The surface this antibody Fv covers on the YdhG-like domain-containing protein of Chitinophaga ginsengisegetis is mostly loop, with a few strand residues and one face of a helix. One loop presents arginine, histidine, proline and leucine in a row, another is rich in acidic residues, and the helix carries charges of both signs.

Target sequence: MIRDIDIWFESQPEPAKGCLLALRTYLLQYNPHITEAWKYRMPFYCYNGKMCCYLWVQKENKHPYLGIVEGKNIRHPLLQQDKRARMKILPLDPSEDLPMEVINDILSKMVRWYEQSGK

Starting antibody: VH: QVQLVESGGGVVQPGRSLRLSCAASGFTFSDSYMHWVRQAPGKGLEWVAIISDDGKSKYYADSVKGRFTISRDNSKNTLHLQMNSLRAEDTAIYYCARLYFDYASGLYLSALDVWGQGTTVTVSS VL: QSVLTQPPSVSEAPRQRVTISCSGSSSNSAFRFVNWYQQFPGKAPKLLIYYNNKRPSGVSDRFSGSKSGTSASLAISGLQSEDEAYYYCAALEAKRFRMVFGGGTKLTVL

Backbone model:
């Protein structure tokens, strides 16, 4: 049986699909405590079982983005909040290579926050 | 008052080194990404380097990568720029500048809201 | 290479409106969040506009910013002689996370 999360990634149009698949692979290899989950009909990533980030697509421009669940606790100049109360996003240009230094900077801050808050 | 004060500029020969400092006061230095920006005589602004608030991420302009090192000491509220292998084209006024975190909105300003008055570096034989 | 292109100079009569353009490449990388700076000779730059169209406290509402696609604009209405200065656009480039400045525009008030 094909899982809903796999269907979602495969249904994305290019160039967003390639960007999302590359980011999916990177997130799953980033840290051994990160696991993938299908929540709220969206691909979520959990740090030791707690939701930490997700992948989605902006409606207006069809650009993929990395969503940060604890965004109000994770500070980076390229994270956007717009009207979100807690979460922030990193929009990505699917026609360009992933900004891996930026992504790593954000993910390392996120993981540190979860490690410290797990007391 | 929020203040940034640069020091350490001077006249040096090509190939030599110089270390700039920036003293910060009036704000929580460890909450801010910090920048160096330079301006050659009669020229426009040129970004040099960015350092993250915790000092763990550093980014450089291509023109200085491999020669310059940005660093910070959050316990002393100081920003530094180590400039090695200096060239004539490095002659400029060097500004430190703050990318400030706005607690009311929960966002960094994507802009340099506070600048120092600059320190002059002249590279001349 | 990400480049922000500005006209080298603009001029306009007092009390009129002037627009200073800032154009990026066809890529989105240099134009995510455009900022504008005013610089008088011998002085450090001063922030006028951030996040494309927002003004910091203490900046006159005669200054306004906009962004559309790869182009951004600073508009100055009700021109005064004290507006005569250099104006720079800048943006954080997301791809390599670096600040890019435009070449600067000298504003002359006639």
């Amino acid at each position: 049986m094909i899982r809903d999360i796999d269907i979602w990634f495969e249904s994305q149009p290019e160039p967003a699909k390639g960007c999302l698949l590359a980011l999916r692979t990177y997130l799953l290899q980033y840290n051994p405590h990160i696991t993938e989950a299908w929540k709220y009909r969206m691909p979520f990533y959990c740090y030791n079982g707690k939701m930490c980030c997700y992948l989605w697509v902006q409606k207006e421009n069809k650009h993929p983005y990395l969503g940060i669940v604890e965004g109000k606790n994770i500070r980076h100049p390229l994270l956007q909040q717009d009207k979100r109360a807690r979460m922030k996003i990193l929009p990505l240009d699917p026609s360009e290579d992933l900004p891996m230094e930026v992504i790593n900077d954000i993910l390392s801050k996120m993981v540190r926050w979860y490690e410290q808050s797990g007391k | 008052q929020v203040q940034l004060v640069e020091s350490g500029g001077g006249v040096v020969q090509p190939g030599r080194s110089l270390r700039l400092s920036c003293a910060a006061s009036g704000f929580t230095f460890s909450d801010s990404y910090m920048h160096w920006v330079r301006q050659a005589p009669g020229k426009g602004l040129e970004w040099v380097a960015i350092i993250s608030d915790d000092g763990k991420s550093k980014y450089y302009a291509d023109s200085v990568k491999g020669r310059f090192t940005i660093s910070r000491d959050n316990s002393k509220n100081t920003l530094h720029l180590q400039m090695n292998s200096l060239r004539a084209e490095d002659t400029a006024i060097y500004y430190c500048a703050r990318l400030y975190f706005d607690y009311a909105s929960g966002l960094y300003l994507s802009a340099l809201d506070v600048w120092g008055q600059g320190t002059t570096v002249t590279v001349s034989s | 290479q990400s480049v922000l292109t500005q006209p080298p100079s603009v001029s306009e009569a007092p009390r009129q409106r002037v627009t200073i353009s800032c154009s990026g490449s066809s890529s989105n990388s240099a134009f995510r969040f455009v900022n504008w700076y005013q610089q008088f000779p011998g002085k450090a730059p001063k922030l006028l506009i951030y996040y494309n169209n927002k003004r910091p406290s203490g900046v006159s509402d005669r200054f306004s910013g906009s962004k559309s696609g790869t182009s951004a604009s600073l508009a100055i209405s009700g021109l005064q002689s004290e507006d005569e200065a250099y104006y720079y656009c800048a943006a954080l480039e997301a791809k390599r996370f670096r600040m890019v400045f435009g070449g600067g525009t000298k504003l002359t008030v006639l």

Every structure and binding outcome described here is a computational prediction rather than a measurement. Numbering is sequential along each chain. Antibody residues are marked heavy-chain or light-chain, and unmarked residues belong to the target. Each variant is built on the working design, the best so far, and compared with it.

## Variant 1

Does heavy-chain F101T with light-chain F97L improve recognition of the target? No, predicted recognition worsens greatly.

In the starting design, heavy-chain Phe101 rests against Arg75, while light-chain Phe97 spans His76, Pro77, Leu78 and Val102. The variant cannot be placed reliably on the target. Smaller side chains probably cover this surface less well than flat rings, though either mutation could be responsible.

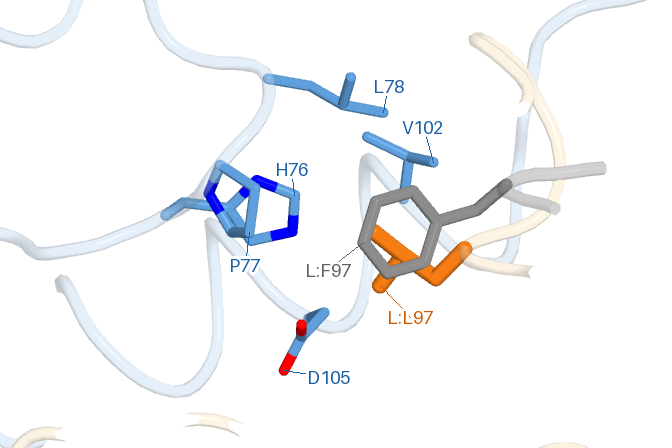
Light-chain F97L near His76, Pro77, Leu78 and Val102, with the old side chain gray, the new one orange and target residues blue. Each close-up shows one of several predicted models, with close polar atoms joined by dashes; only those that persist from model to model count as bonds in the text.

## Variant 2

Would heavy-chain S57G/Y108F bind better or worse than the working design? Far worse, by prediction.

Glycine removes the hydroxyl through which heavy-chain Ser57 hydrogen-bonds to Asp105. Heavy-chain Tyr108, lying over Arg75, His76 and Pro77, also loses a hydroxyl but keeps its ring. No dependable complex emerges to show which loss matters.

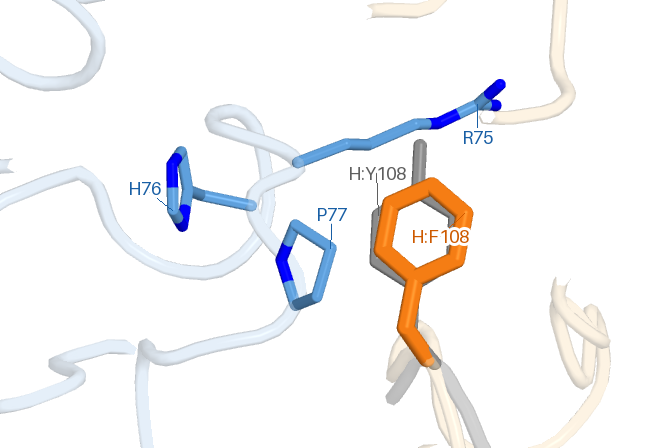
Heavy-chain Y108F beside Arg75, His76 and Pro77.

## Variant 3

Does heavy-chain D54G/Y108F gain or lose affinity? It is predicted to lose a great deal.

Glycine cannot replace the salt bridge from heavy-chain Asp54 to Arg112, and the binding geometry again becomes uncertain. The recurrence of Y108F suggests that a polar group matters there, but both times it accompanies a glycine that could loosen CDR-H2.

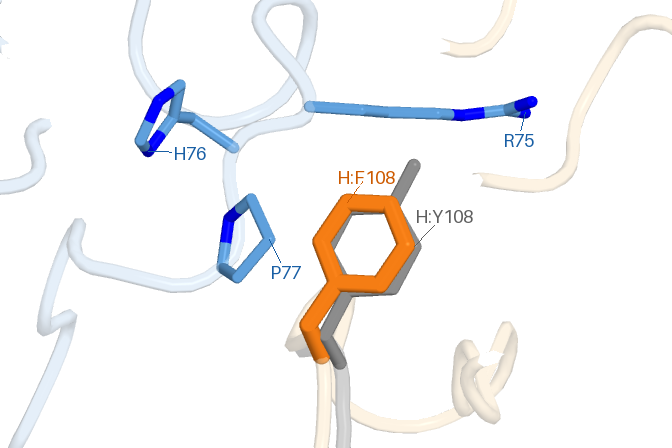
Heavy-chain Y108F against the target's Arg75, His76 and Pro77.

## Variant 4

Does heavy-chain Y103I with light-chain S29N make the antibody stickier? No, it is modelled as much less sticky.

Heavy-chain Tyr103 only grazes Arg75, and light-chain Ser29 has no lasting target contact, yet the variant finds no convincing placement. The contacts do not explain this.

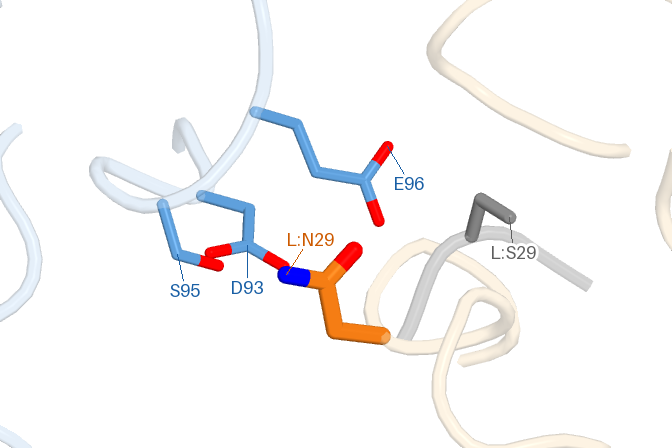
Light-chain S29N, overlaid on the earlier design's pose, near Asp93, Ser95 and Glu96.

## Variant 5

What does heavy-chain Y103S/S110Q do to affinity? It raises predicted affinity sharply, and both mutations enter the working design.

Heavy-chain Ser103 gives up tyrosine's faint contact with Arg75. Heavy-chain Gln110 packs against Pro77 and hydrogen-bonds to its backbone, where serine hardly reached. Light-chain Arg32 also gains a hydrogen bond to Gln80. Glutamine's longer reach is a plausible cause, although the two mutations are not tested apart.

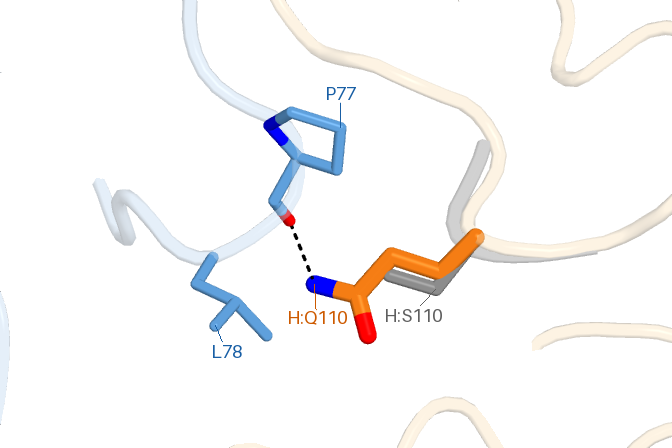
Heavy-chain S110Q beside Pro77 and Leu78.

## Variant 6

Is the target better recognized with heavy-chain Y108D and light-chain K95N? No, computed recognition worsens, and the working design stands.

Heavy-chain Asp108 forms a salt bridge with Arg75 but lacks tyrosine's contact with His76. Meanwhile heavy-chain Asp31 trades its own bridge to Arg75 for a backbone hydrogen bond. Light-chain Asn95 merely brushes Glu96 and Pro99, where lysine paired with Glu96. The new charge pair apparently does not repay these losses.

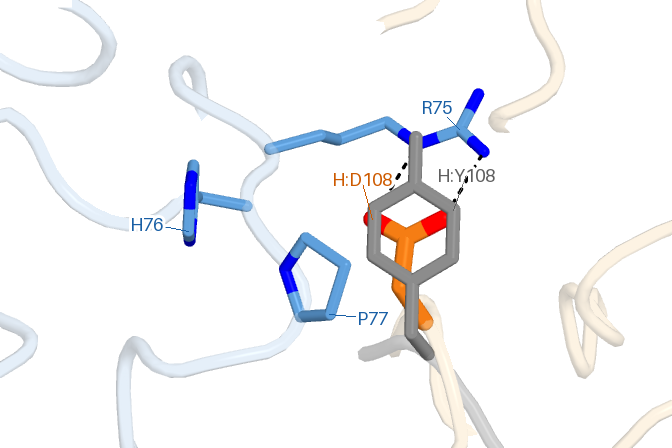
Heavy-chain Y108D beside Arg75, His76 and Pro77.

## Variant 7

Would heavy-chain Y33W/Y108D with light-chain K95N bind better or worse? Better, the prediction says, and all three are carried forward.

Only Y33W separates this from the previous variant, so tryptophan earns the credit in this setting. Heavy-chain Tyr33 touched Pro77 and hydrogen-bonded to Asp105 and Lys109; the larger indole spreads over Arg75, His76, Pro77 and Lys109. Broad packing seems worth more here than those hydrogen bonds.

Heavy-chain Asp108 again pairs with Arg75, and light-chain Asn95 now bonds to the Asp93 backbone. Heavy-chain Asp53 switches from Lys109 to Arg75, while heavy-chain Asp54 releases Arg112.

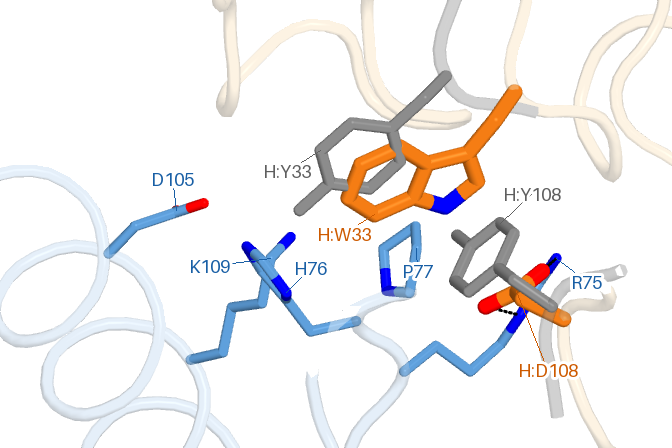
Heavy-chain Y33W/Y108D with Arg75, His76, Pro77, Asp105 and Lys109.

## Variant 8

Is affinity gained or lost with light-chain R32T/F97R? Much of the predicted affinity is lost.

Light-chain Arg32 bonds to Gln80 and Asp82, which short, neutral threonine is unlikely to match. Replacing light-chain Phe97 with arginine brings charge to the largely nonpolar patch of His76, Pro77 and Leu78, where burying it is probably costly. Without a reliable structure, both explanations remain inferences.

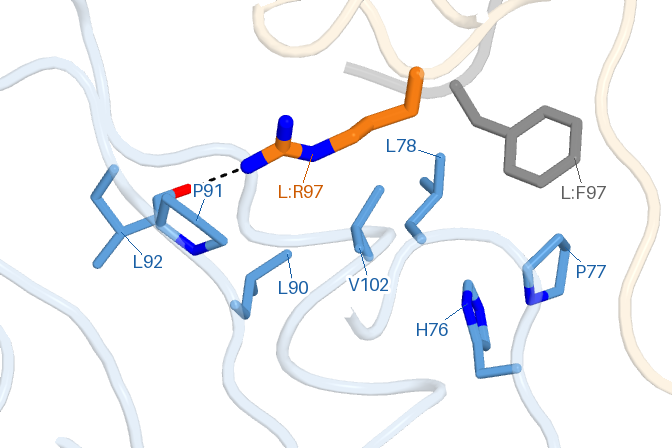
Light-chain F97R near His76, Pro77, Leu78 and Val102.

## Variant 9

Is the antibody stickier with heavy-chain D53G and light-chain S29I? Yes, it is predicted to be stickier, and the working design takes both.

Glycine gives up the salt bridge from heavy-chain Asp53 to Arg75, and neither new residue holds a target contact. The gains lie elsewhere: heavy-chain Tyr59 meets His76, and light-chain Phe31 settles on His63 and Pro91, although heavy-chain Trp33 leaves Arg75. Either mutation may act by repositioning a nearby ring.

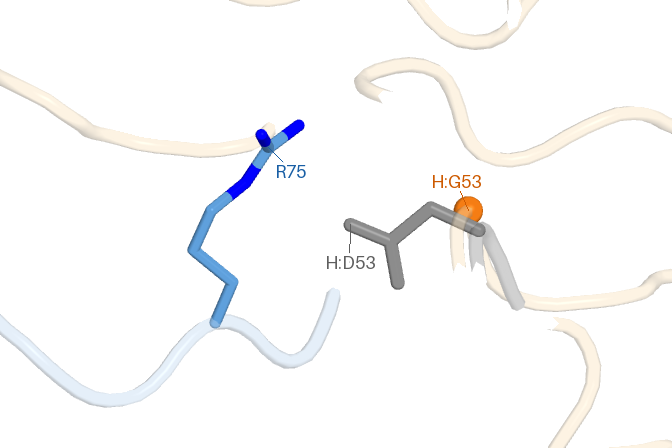
Heavy-chain D53G near Arg75.

## Variant 10

Does heavy-chain S52F/S105D improve recognition? No, modelled recognition is far poorer.

Heavy-chain Phe52 reaches His76, Pro77 and Lys109, where serine only skimmed Lys109. However, heavy-chain Trp33 shifts from Lys109 to Arg75, and heavy-chain Leu99 loses Pro77. Heavy-chain Asp105, like the serine before it, scarcely meets Gln81. The extra ring may crowd an occupied patch, though the added charge could also contribute.

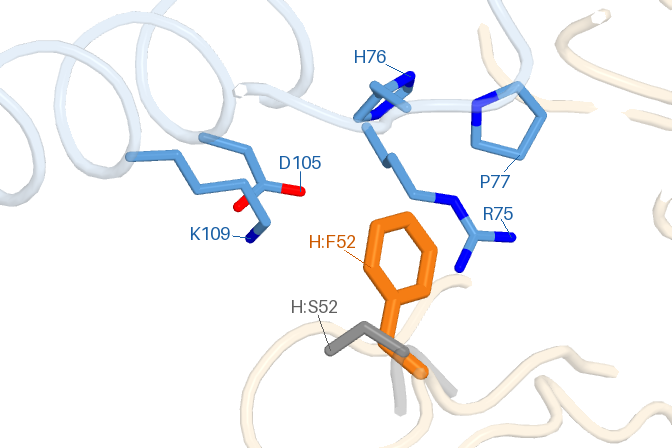
Heavy-chain S52F with Arg75, His76, Pro77 and Lys109.

## Variant 11

Would heavy-chain D54R with light-chain N95Q bind better or worse? It is expected to bind far worse.

In the working design, heavy-chain Asp54 has regained Arg112, so arginine would face a like charge. Light-chain Asn95 hydrogen-bonds to the backbones of Asp93 and Asp97, and glutamine's extra carbon may push the amide out of register. The variant's structure is too uncertain to confirm either idea.

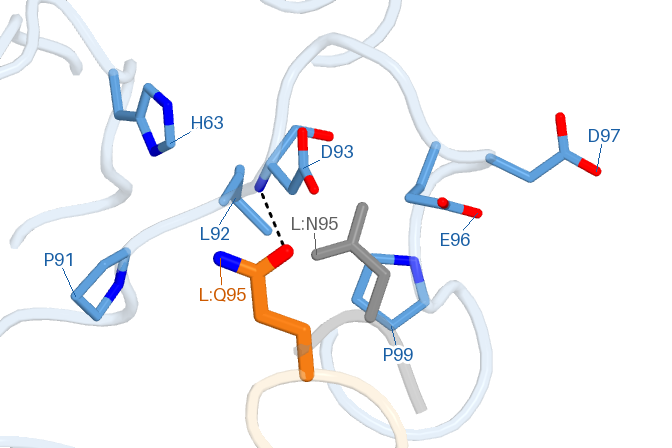
Light-chain N95Q near Asp93, Glu96, Asp97 and Pro99.

## Variant 12

Does heavy-chain Y59D with light-chain R96P gain or lose affinity? It loses heavily in the prediction, with no settled binding arrangement.

Heavy-chain Tyr59 hydrogen-bonds to His76 and Asp105 and lies along Glu101 and Val102. Aspartate would remove the ring and set negative charge beside acidic residues. Light-chain Arg96 hardly touches the target, but proline could distort CDR-L3.

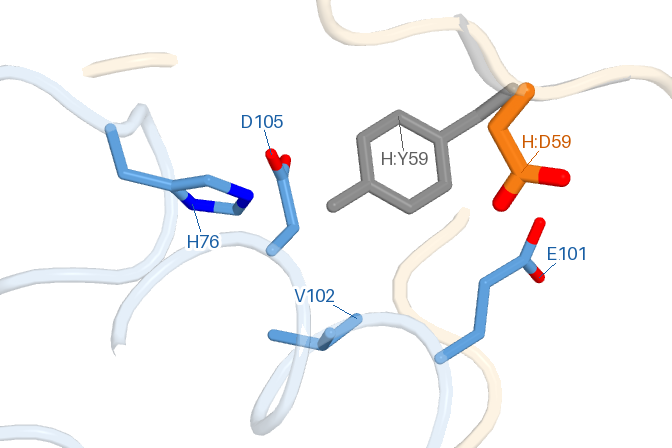
Heavy-chain Y59D, overlaid on the earlier design's pose, with His76, Glu101, Val102 and Asp105.

## Variant 13

Does heavy-chain W33F/L107M with light-chain F97N make a stickier antibody? No, it is computed to be far less sticky.

Heavy-chain Phe33 touches Arg75 and Pro77 but lacks tryptophan's contacts with His76 and Lys109. Light-chain Asn97 loses Pro77, and heavy-chain Met107 meets Gln81 instead of Gln80 and Lys88. Thinner coverage around His76 and Pro77 is a likely cause, though no mutation is isolated.

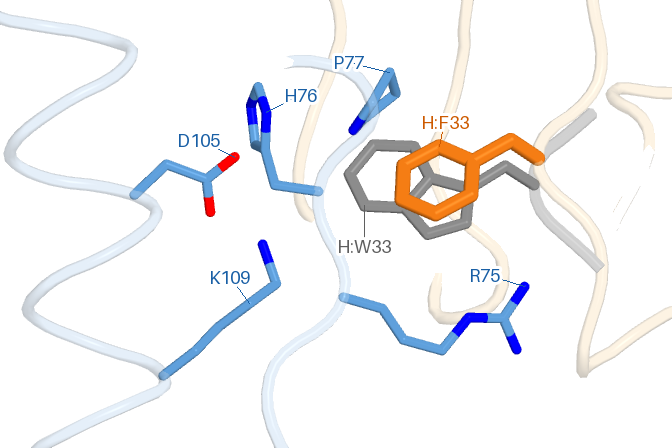
Heavy-chain W33F with Arg75, His76, Pro77 and Lys109.

## Variant 14

What happens to affinity with heavy-chain D31L/L107S? Predicted affinity stays about the same, and the pair is not kept.

Heavy-chain Leu31 preserves the hydrogen bond to Arg75, presumably because a backbone bond needs no particular side chain. Heavy-chain Ser107 loses leucine's packing against Gln80 and Lys88, while light-chain Tyr51 gains a hydrogen bond to Asp82. That packing may be dispensable, or the new bond may compensate.

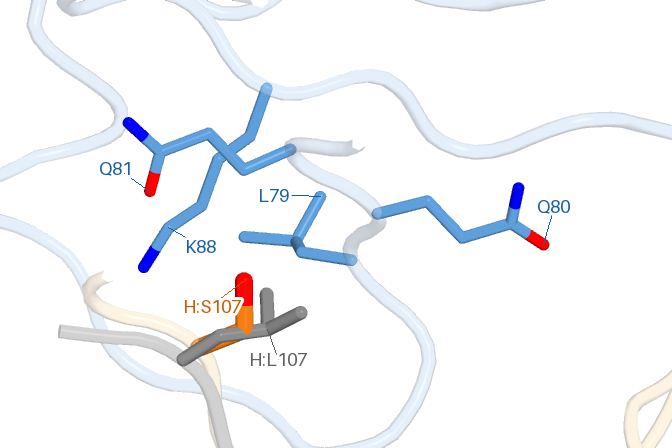
Heavy-chain L107S near Leu79, Gln80, Gln81 and Lys88.

## Variant 15

Does heavy-chain L99R with light-chain F97I confer better recognition? No, predicted recognition falls steeply.

Heavy-chain Leu99 and light-chain Phe97 both press against Pro77, and without them no trustworthy complex appears. Arginine probably suits that nonpolar ring poorly, and branched isoleucine may not reproduce phenylalanine's flat face.

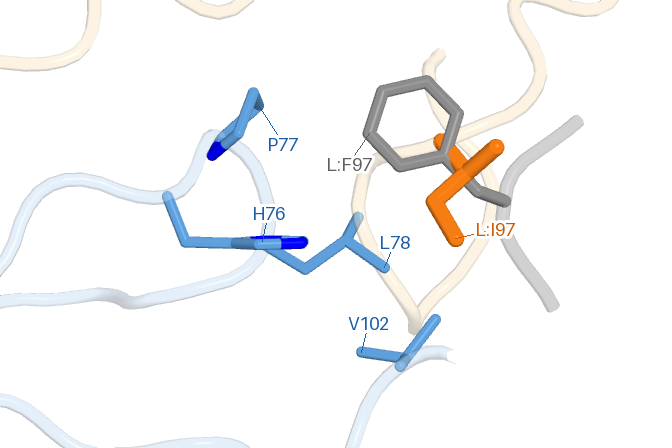
Light-chain F97I, overlaid on the earlier design's pose, with His76, Pro77, Leu78 and Val102.

## Variant 16

Would heavy-chain G106A/D108V with light-chain R32Y bind better or worse? Far worse, as modelled.

Heavy-chain Ala106 loses glycine's backbone hydrogen bond to Lys88, perhaps because the methyl group restricts the loop. Heavy-chain Val108 touches Arg75 and Pro77 but cannot form aspartate's salt bridge. Light-chain Tyr32 sits more firmly on Leu78 than arginine did, seemingly too little to compensate.

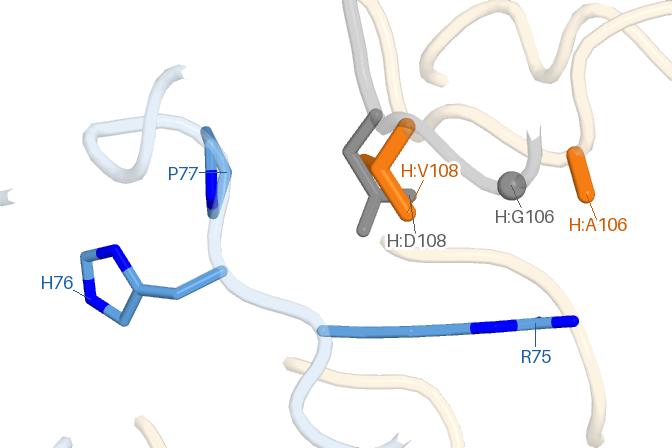
Heavy-chain G106A/D108V with Arg75, His76 and Pro77.

## The resulting design

The best design overall is variant 9, predicted to bind far better than the start. It carries heavy-chain Y33W/D53G/Y103S/Y108D/S110Q and light-chain S29I/K95N.

Final antibody: VH: QVQLVESGGGVVQPGRSLRLSCAASGFTFSDSWMHWVRQAPGKGLEWVAIISGDGKSKYYADSVKGRFTISRDNSKNTLHLQMNSLRAEDTAIYYCARLYFDSASGLDLQALDVWGQGTTVTVSS VL: QSVLTQPPSVSEAPRQRVTISCSGSSSNIAFRFVNWYQQFPGKAPKLLIYYNNKRPSGVSDRFSGSKSGTSASLAISGLQSEDEAYYYCAALEANRFRMVFGGGTKLTVL

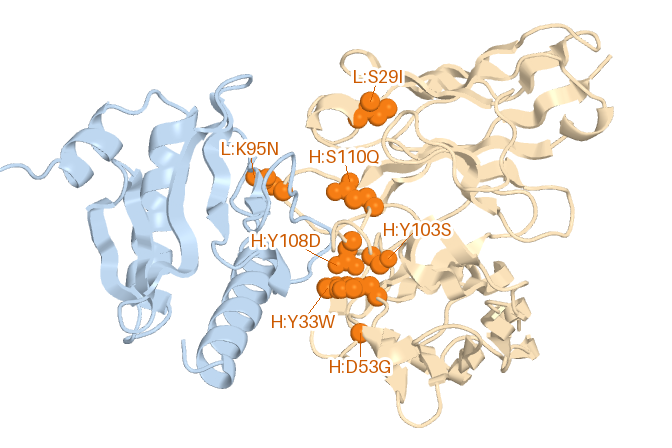
The final complex, with the target pale blue, the antibody pale orange and side chains that differ from the start as orange spheres.

What, then, does this target want? The predictions favor broad aromatic and nonpolar coverage from Arg75 to Leu78, supplied by heavy-chain Trp33, Leu99 and Phe101 and light-chain Phe97, with heavy-chain Tyr59 extending onto the helix. The evidence is cleanest for the tryptophan, since the other positions change only in combination.

Around that core, they favor well-matched polar partners: heavy-chain Asp108 and Asp54 facing Arg75 and Arg112, the amides of heavy-chain Gln110 and light-chain Asn95 reaching target backbone, and small heavy-chain Ser57 and Gly106 bonding to the helix and Lys88. Heavy-chain positions 31 and 107 appear more forgiving. The predictions argue against shrinking the central rings, crowding them with another, placing positive charge against Pro77, or facing the helix's charged residues with like charges.